The starting design is a nanobody that sits against a heavy metal transporter from Pseudomonadota, touching a helix and the exposed edge of a neighbouring strand.

Target sequence, possibly one domain of the protein: MYSFNVHGIGCGTCVRKITAAINNFDDEAVVEVDVAGGVVGVDSELEPREIRRVIEDAGYAVSAGAGAAQ

Starting nanobody: QVQLQESGGGLVQTGGSLRLSCKASGRTDNIDTMAWSRQAPGKQREFVASIRVGDGAEYYSGSVKGRFTVSRDNAKETVYLQMNDLKPEDSAVYYCAALVIPVTGTIYTAAIYWGRGTQVTVSS

A model of the two together, with the target as the first chain:
Amino acid sequence: MYSFNVHGIGCGTCVRKITAAINNFDDEAVVEVDVAGGVVGVDSELEPREIRRVIEDAGYAVSAGAGAAQ
Amino acid sequence: QVQLQESGGGLVQTGGSLRLSCKASGRTDNIDTMAWSRQAPGKQREFVASIRVGDGAEYYSGSVKGRFTVSRDNAKETVYLQMNDLKPEDSAVYYCAALVIPVTGTIYTAAIYWGRGTQVTVSS
Repeated sequence: MYSFNVHGIGCGTCVRKITAAINNFDDEAVVEVDVAGGVVGVDSELEPREIRRVIEDAGYAVSAGAGAAQ
Repeated sequence: QVQLQESGGGLVQTGGSLRLSCKASGRTDNIDTMAWSRQAPGKQREFVASIRVGDGAEYYSGSVKGRFTVSRDNAKETVYLQMNDLKPEDSAVYYCAALVIPVTGTIYTAAIYWGRGTQVTVSS
């Protein structure tokens, strides 16, 4: 599972958007969102750079250095 | 886990109608949204329609809006897709999907579960 610090996370709508966006590329992905902490965890076969790009294309800014394995 | 079983696919002529069903079973209490997608040979899977469990909100792709209707039977954990005015370009395998979002404390854990699909073929 890779973790990303993501800005603009405030509600369940972001959970739906991010999960749907990642599922377009990995239909077995699991997404964990800590809304209070602004952290998105992704369990996927995608590479961290691909996951970051998907999150950013969905409209959420991702901090530099994100994508560390958990 | 959630298991999804589609039914109602088949062969129909252009201009005809078909109704798909998808029954959810297993751990269905955290289903947030149920949806239909379709995939034609050689094409990417595309969104068709969805319905939000909590408020019943319906969403449609532009290609099916006005012709298809999604609905849900809350008591049966079943979602339907009524397809009217069918065209040959609607031919595809139609997949049911469920977005499941359990919450523990401040953490949302989301996954999408997919059915096996049902074939719809529209002849001219």

Residues are numbered sequentially along each chain, not by an antibody scheme. All structures and binding effects described here come from computation, not experiment.

The binder's CDR3 runs alongside the target strand, with Thr106, Tyr108 and Ala110 making backbone hydrogen bonds to target Val35, Val33 and Val31. Binder Leu99, Ile101, Tyr108, Ile112 and framework Trp114 cover the target helix at Val15, Arg16, Thr19 and Asn23. Salt bridges join binder Asp32 to target Arg16 and binder Arg45 to target Asp27. Each variant is built on the running best and compared with it.

## Variant 1: Pro102→Asp

Pro102→Asp, in CDR3, ranks better and becomes the running best. Neither residue touches the target steadily, and neighbouring Ile101 loses its packing against target Val15, so the contacts do not explain the gain.

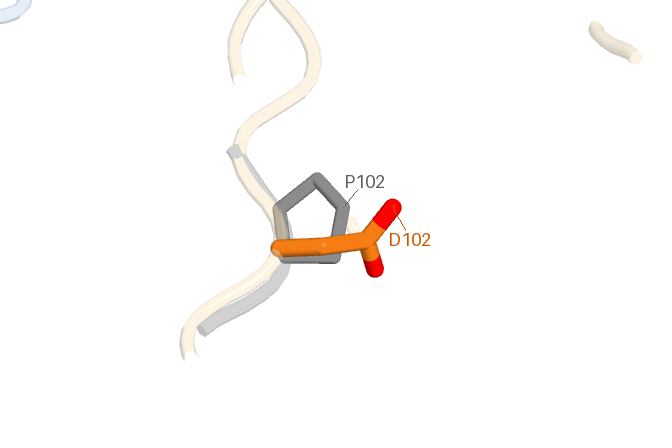
Pro102→Asp, with the old side chain gray and the new one orange; target residues, blue in close-ups, are too distant to appear. Each close-up shows one of several predicted models, with close polar atoms joined by dashes; the text goes by what most predictions agree on, which may be fewer bonds.

## Variant 2: Ile107→Trp

With Ile107→Trp in CDR3, the design ranks far worse. Isoleucine lies against target Glu32 and Asp34, and tryptophan keeps both contacts while adding Val33. The extra contact does not pay, perhaps because a bulky ring fits poorly beside two carboxylates that favor water.

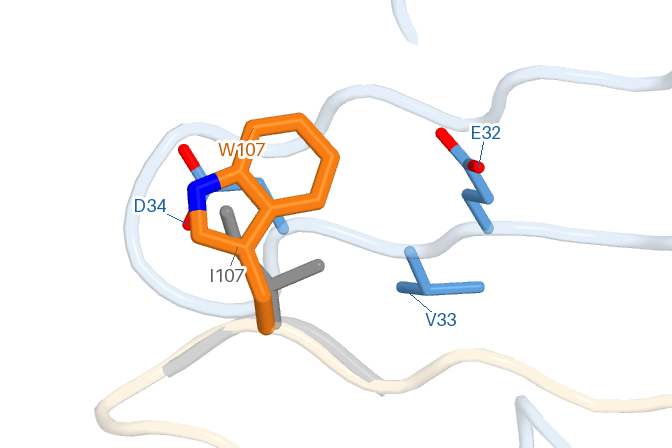
Ile107→Trp beside target Glu32, Val33 and Asp34.

## Variant 3: Thr106→Ser/Thr109→Ile

The CDR3 pair Thr106→Ser/Thr109→Ile ranks better, and both changes carry forward. Serine preserves threonine's hydrogen bonds to target Asp34 and Val35 and its contact with Ala36. Where Thr109 only grazes the strand, isoleucine rests on target Glu32, and binder Ile112 now reaches target Ala20. Closer nonpolar packing may explain the gain, though neither change is tested alone.

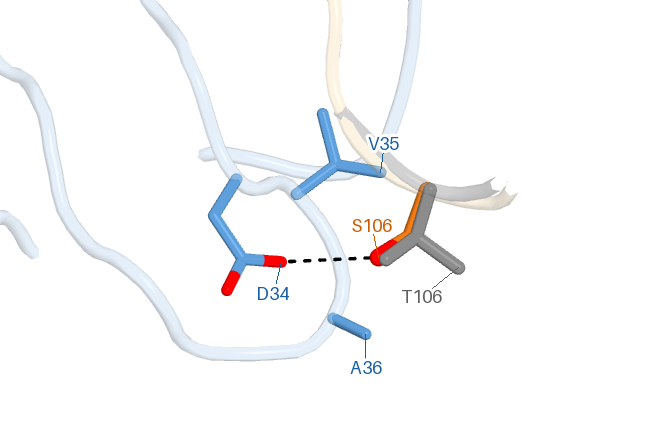
Thr106→Ser with target Asp34, Val35 and Ala36.

## Variant 4: Ile107→Tyr/Ile112→Ser

Ile107→Tyr/Ile112→Ser, both in CDR3, ranks far worse. Tyrosine adds a hydrogen bond to target Glu32 and contact with Val33. Serine trades packing on target Thr19, Ala20 and Asn23 for a hydrogen bond to Asn23, while binder Trp114 loses its own bond to that residue. The new polar contacts apparently cannot offset a less covered helix, a ring at 107, or both.

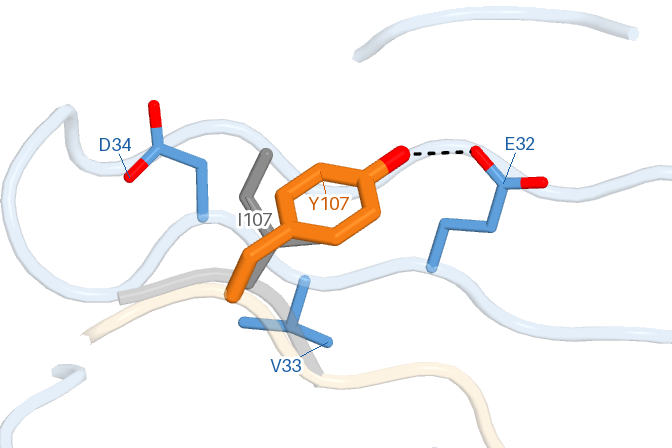
Ile107→Tyr against target Glu32, Val33 and Asp34.

## Variant 5: Asn30→Asp/Ile109→Thr

The design ranks worse with Asn30→Asp/Ile109→Thr. Position 30, in CDR1, has no lasting target contact in either form. Restoring threonine at 109 loosens the packing on target Glu32, and binder Ile112 loses target Ala20. This mirrors variant 3 and suggests a nonpolar preference at 109, although Asp30 may contribute.

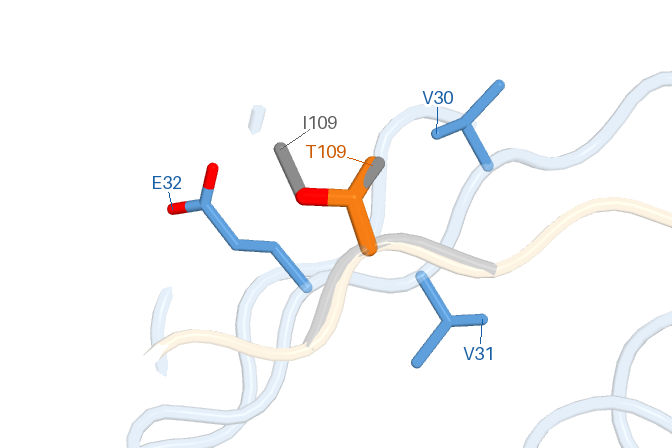
Ile109→Thr near target Val30, Val31 and Glu32.

## Variant 6: Asp32→Asn/Tyr108→Ile

Combining CDR1 and CDR3 changes, Asp32→Asn/Tyr108→Ile ranks far worse, and the binder cannot be placed reliably. Asparagine lacks the charge behind the salt bridge to target Arg16, and isoleucine lacks the ring of a tyrosine that spans target Gly12, Val15 and Val35. Either loss could be responsible.

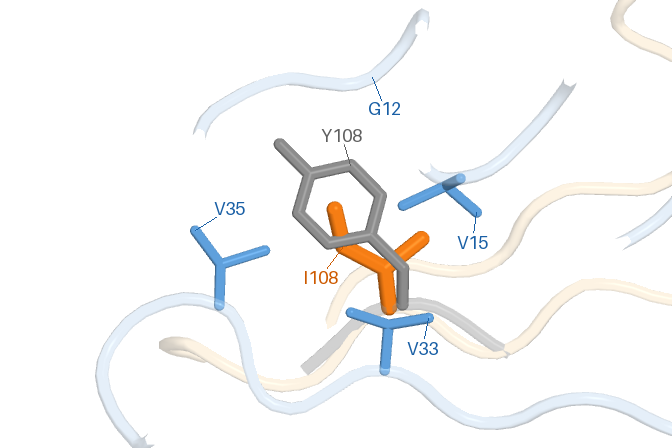
Tyr108→Ile with target Gly12, Val15, Val33 and Val35.

## Variant 7: Ile109→Val

Ile109→Val leaves the ranking about the same, so the running best keeps isoleucine. Valine also rests against target Glu32. Both side chains are nonpolar and β-branched, a shape suited to strands, and isoleucine's extra carbon seems dispensable.

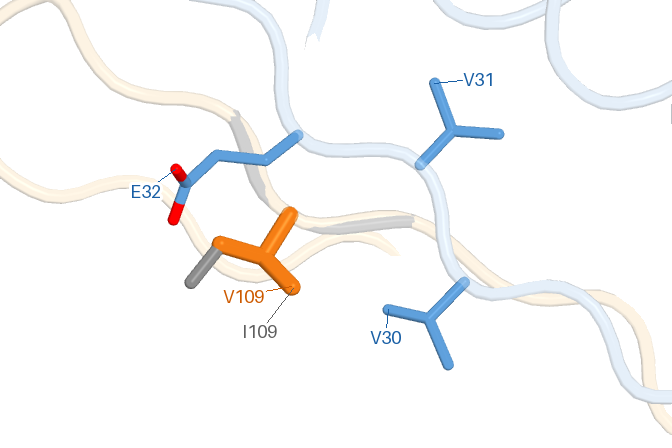
Ile109→Val beside target Val30, Val31 and Glu32.

## Variant 8: Leu99→Asn/Ile107→Phe

Leu99→Asn/Ile107→Phe, within CDR3, ranks far worse and yields no dependable binding geometry. A shorter, polar amide replaces the leucine lying on target Arg16 and Thr19, and another ring replaces the isoleucine beside target Glu32 and Asp34. The result fits the earlier aromatics at 107, but the two effects cannot be separated.

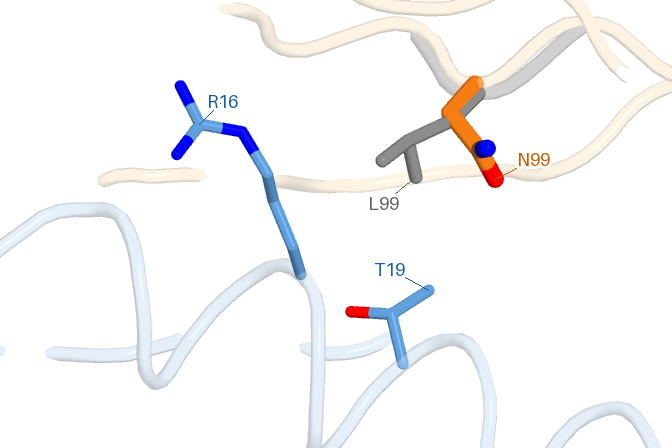
Leu99→Asn, overlaid on the earlier design's pose, with target Arg16 and Thr19.

## Variant 9: Arg52→Trp/Ile112→Asn

After Arg52→Trp/Ile112→Asn, the ranking is far worse. In CDR2, tryptophan keeps contact with target Arg16 and removes a like charge near it. Asn112 hydrogen-bonds to target Asn23 but gives up isoleucine's packing along the helix. Binder Trp114 shifts from target Asn23 to the backbone of Asp27, and binder Leu99 loses target Arg16. Disturbed helix packing plausibly outweighs any electrostatic relief.

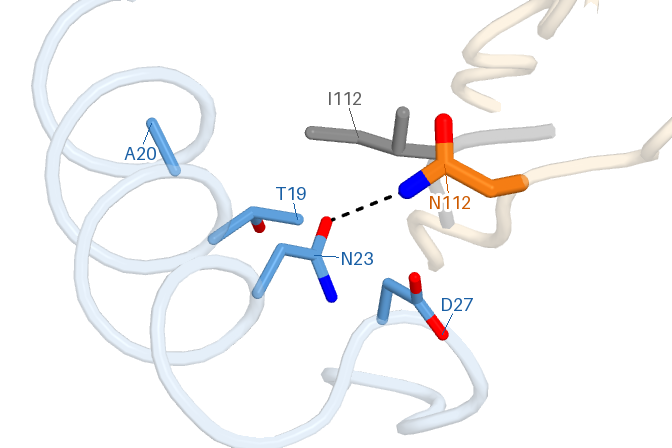
Ile112→Asn among target Thr19, Ala20, Asn23 and Asp27.

## Variant 10: Ser106→Ile/Ala111→Lys

Ser106→Ile/Ala111→Lys, in CDR3, ranks worse. Alanine hardly meets the target, whereas lysine forms a salt bridge with target Glu28, bonds to its backbone and touches Val30. Isoleucine, however, loses serine's hydrogen bonds to target Asp34 and Val35 and its contact with Ala36. Binder Ile107 also parts from target Glu32, and binder Trp114 from Asn23. The new bridge seems insufficient to repay these losses.

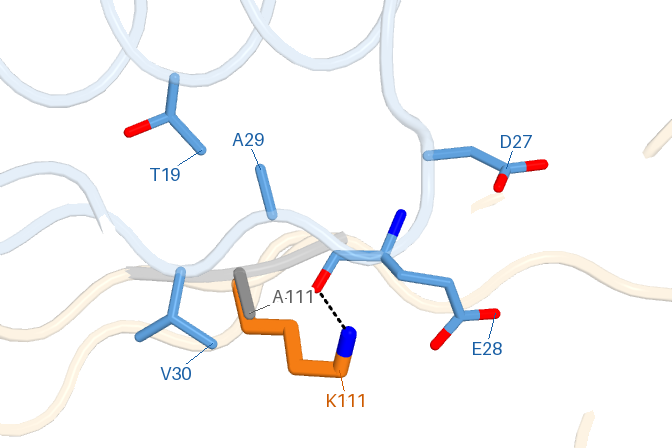
Ala111→Lys with target Thr19, Asp27, Glu28, Ala29 and Val30.

## Variant 11: Tyr108→Phe

The single change Tyr108→Phe ranks far worse. Phenylalanine retains the backbone bond to target Val33 and the packing on Val15 and Val35, but no longer reaches Gly12, and binder Ile112 loses target Ala20. Only a hydroxyl is removed, so its reach toward Gly12 may matter, although no hydrogen bond from it to the target is seen.

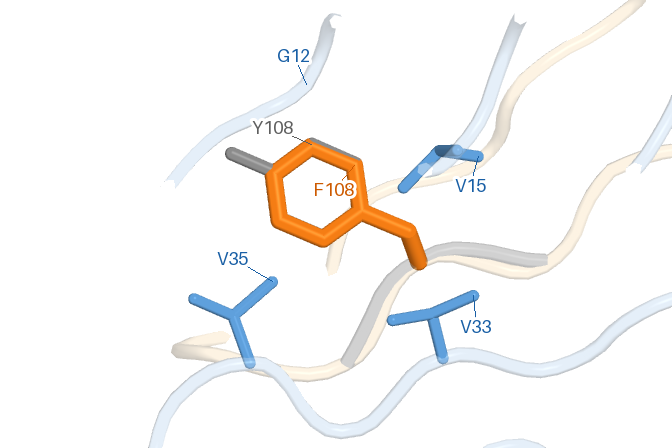
Tyr108→Phe amid target Gly12, Val15, Val33 and Val35.

## Variant 12: Leu99→Tyr

With Leu99→Tyr, the design ranks far worse, and its placement on the target becomes uncertain. Leucine fits against target Arg16 and Thr19, where a long, rigid ring may simply lack room.

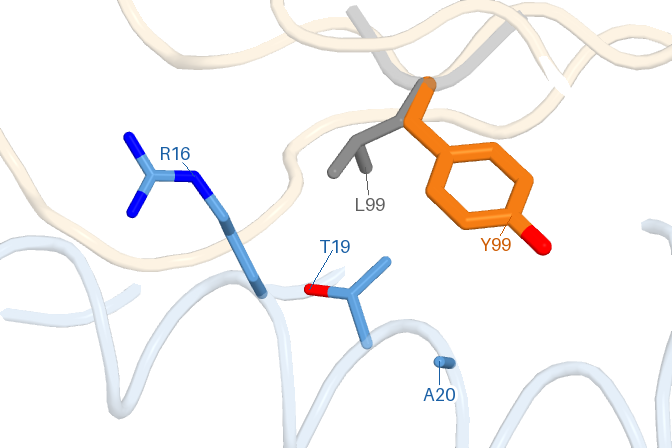
Leu99→Tyr, superimposed on the earlier design's pose, with target Arg16, Thr19 and Ala20.

## Variant 13: Ile112→Leu

Ile112→Leu ranks far worse. Leucine keeps contact with target Asn23 but loses Thr19 and Ala20, and binder Trp114 neither bonds to nor rests on Asn23 any longer. Since these isomers share size and nonpolar character, the helix appears to discriminate by where the side chain branches.

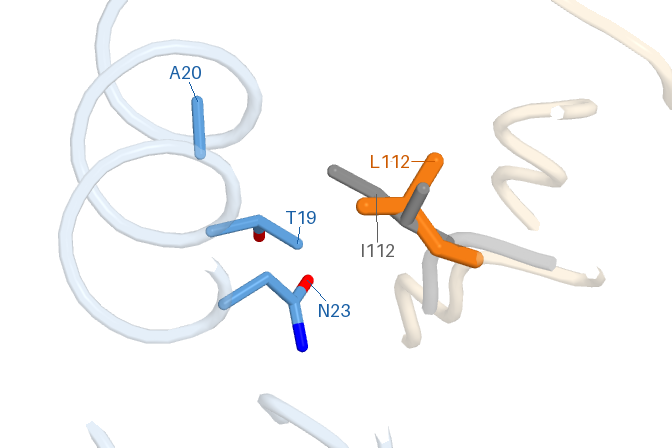
Ile112→Leu against target Thr19, Ala20 and Asn23.

## Variant 14: Tyr108→Ala

Tyr108→Ala gives a far worse ranking. The backbone bond to target Val33 and contact with Val15 survive, but packing on Gly12 and Val35 disappears. Binder Ser106 also loses target Ala36, and binder Trp114 loses Asn23, suggesting that tyrosine helps seat the whole loop.

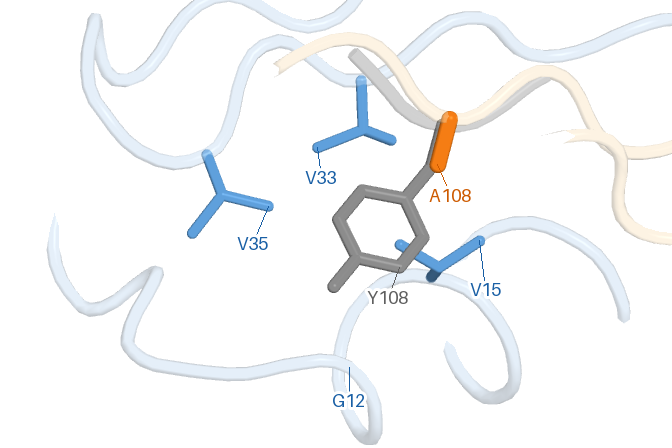
Tyr108→Ala with target Gly12, Val15, Val33 and Val35.

## Variant 15: Ser106→Asp/Ile112→Ala

The pair Ser106→Asp/Ile112→Ala ranks far worse, with no trustworthy arrangement of the complex. Aspartate would put negative charge beside target Asp34, serine's hydrogen-bond partner, and alanine is probably too short to cover the helix as isoleucine does. Either could account for the decline.

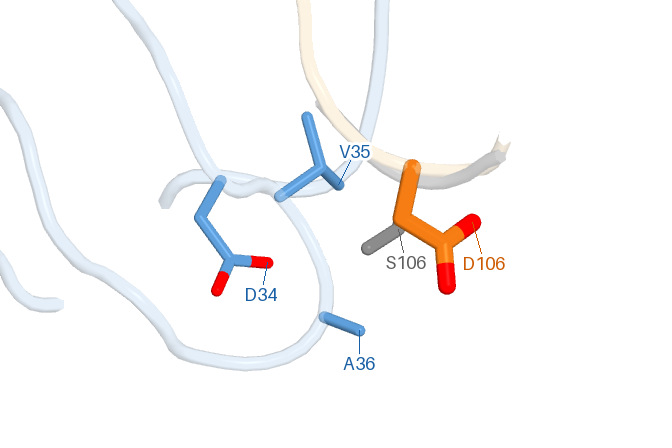
Ser106→Asp near target Asp34, Val35 and Ala36.

## Variant 16: Ile101→Met/Ile109→Val

Ile101→Met/Ile109→Val, in CDR3, ranks better and becomes the running best. Ile101 only brushes target Val15 and Arg16, while the longer, flexible methionine settles on Val15. Valine maintains the contact with target Glu32. Because Ile109→Val alone is about neutral, methionine is the likely source of the gain.

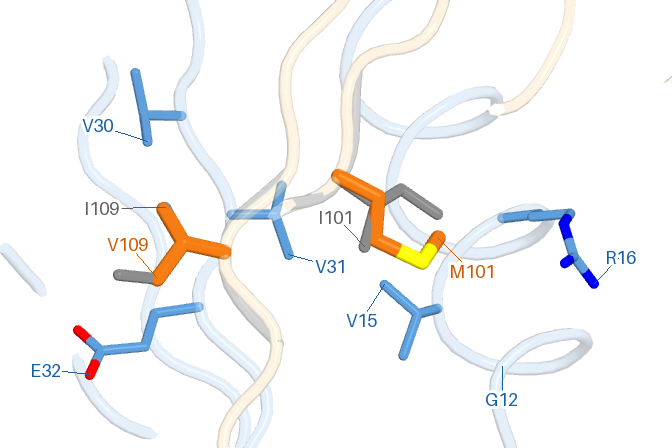
Ile101→Met/Ile109→Val with target Gly12, Val15, Arg16, Val30, Val31 and Glu32.

## The resulting design

The best design overall carries Ile101→Met/Pro102→Asp/Thr106→Ser/Thr109→Val. It ranks far better than the start, and its interface is predicted with confidence.

Final sequence: QVQLQESGGGLVQTGGSLRLSCKASGRTDNIDTMAWSRQAPGKQREFVASIRVGDGAEYYSGSVKGRFTVSRDNAKETVYLQMNDLKPEDSAVYYCAALVMDVTGSIYVAAIYWGRGTQVTVSS

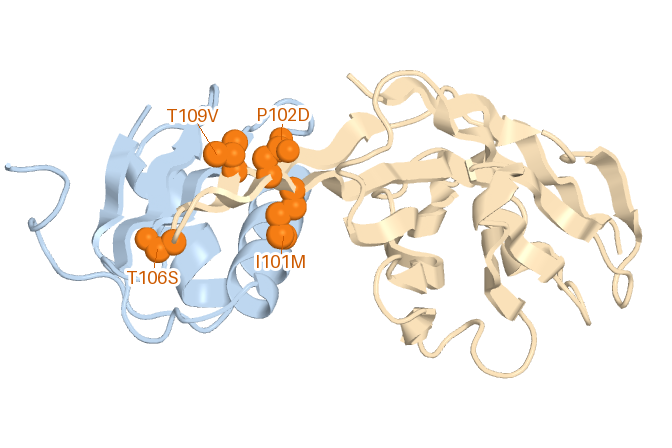
The final complex, with the target pale blue, the binder pale orange and side chains that differ from the start as orange spheres.

The predictions favor a binder whose CDR3 pairs with the target strand through the backbone at 106, 108 and 110 while fitting closely against the helix. The clearest preferences are for Tyr108, hydroxyl included, β-branched Ile112, and aliphatic Leu99 and Ile107. Paired changes suggest a small hydroxyl side chain at 106, valine or isoleucine at 109, and methionine at 101. Asp102 helps without steady contact. The salt bridges from binder Asp32 and Arg45 persist, though neither is tested alone.

The predictions disfavor aromatic rings at 99 and 107, a trimmed side chain at 108, and leucine at 112, probably along with small or polar residues there. An added hydrogen bond or salt bridge is not expected to strengthen binding if it comes at the cost of this fit.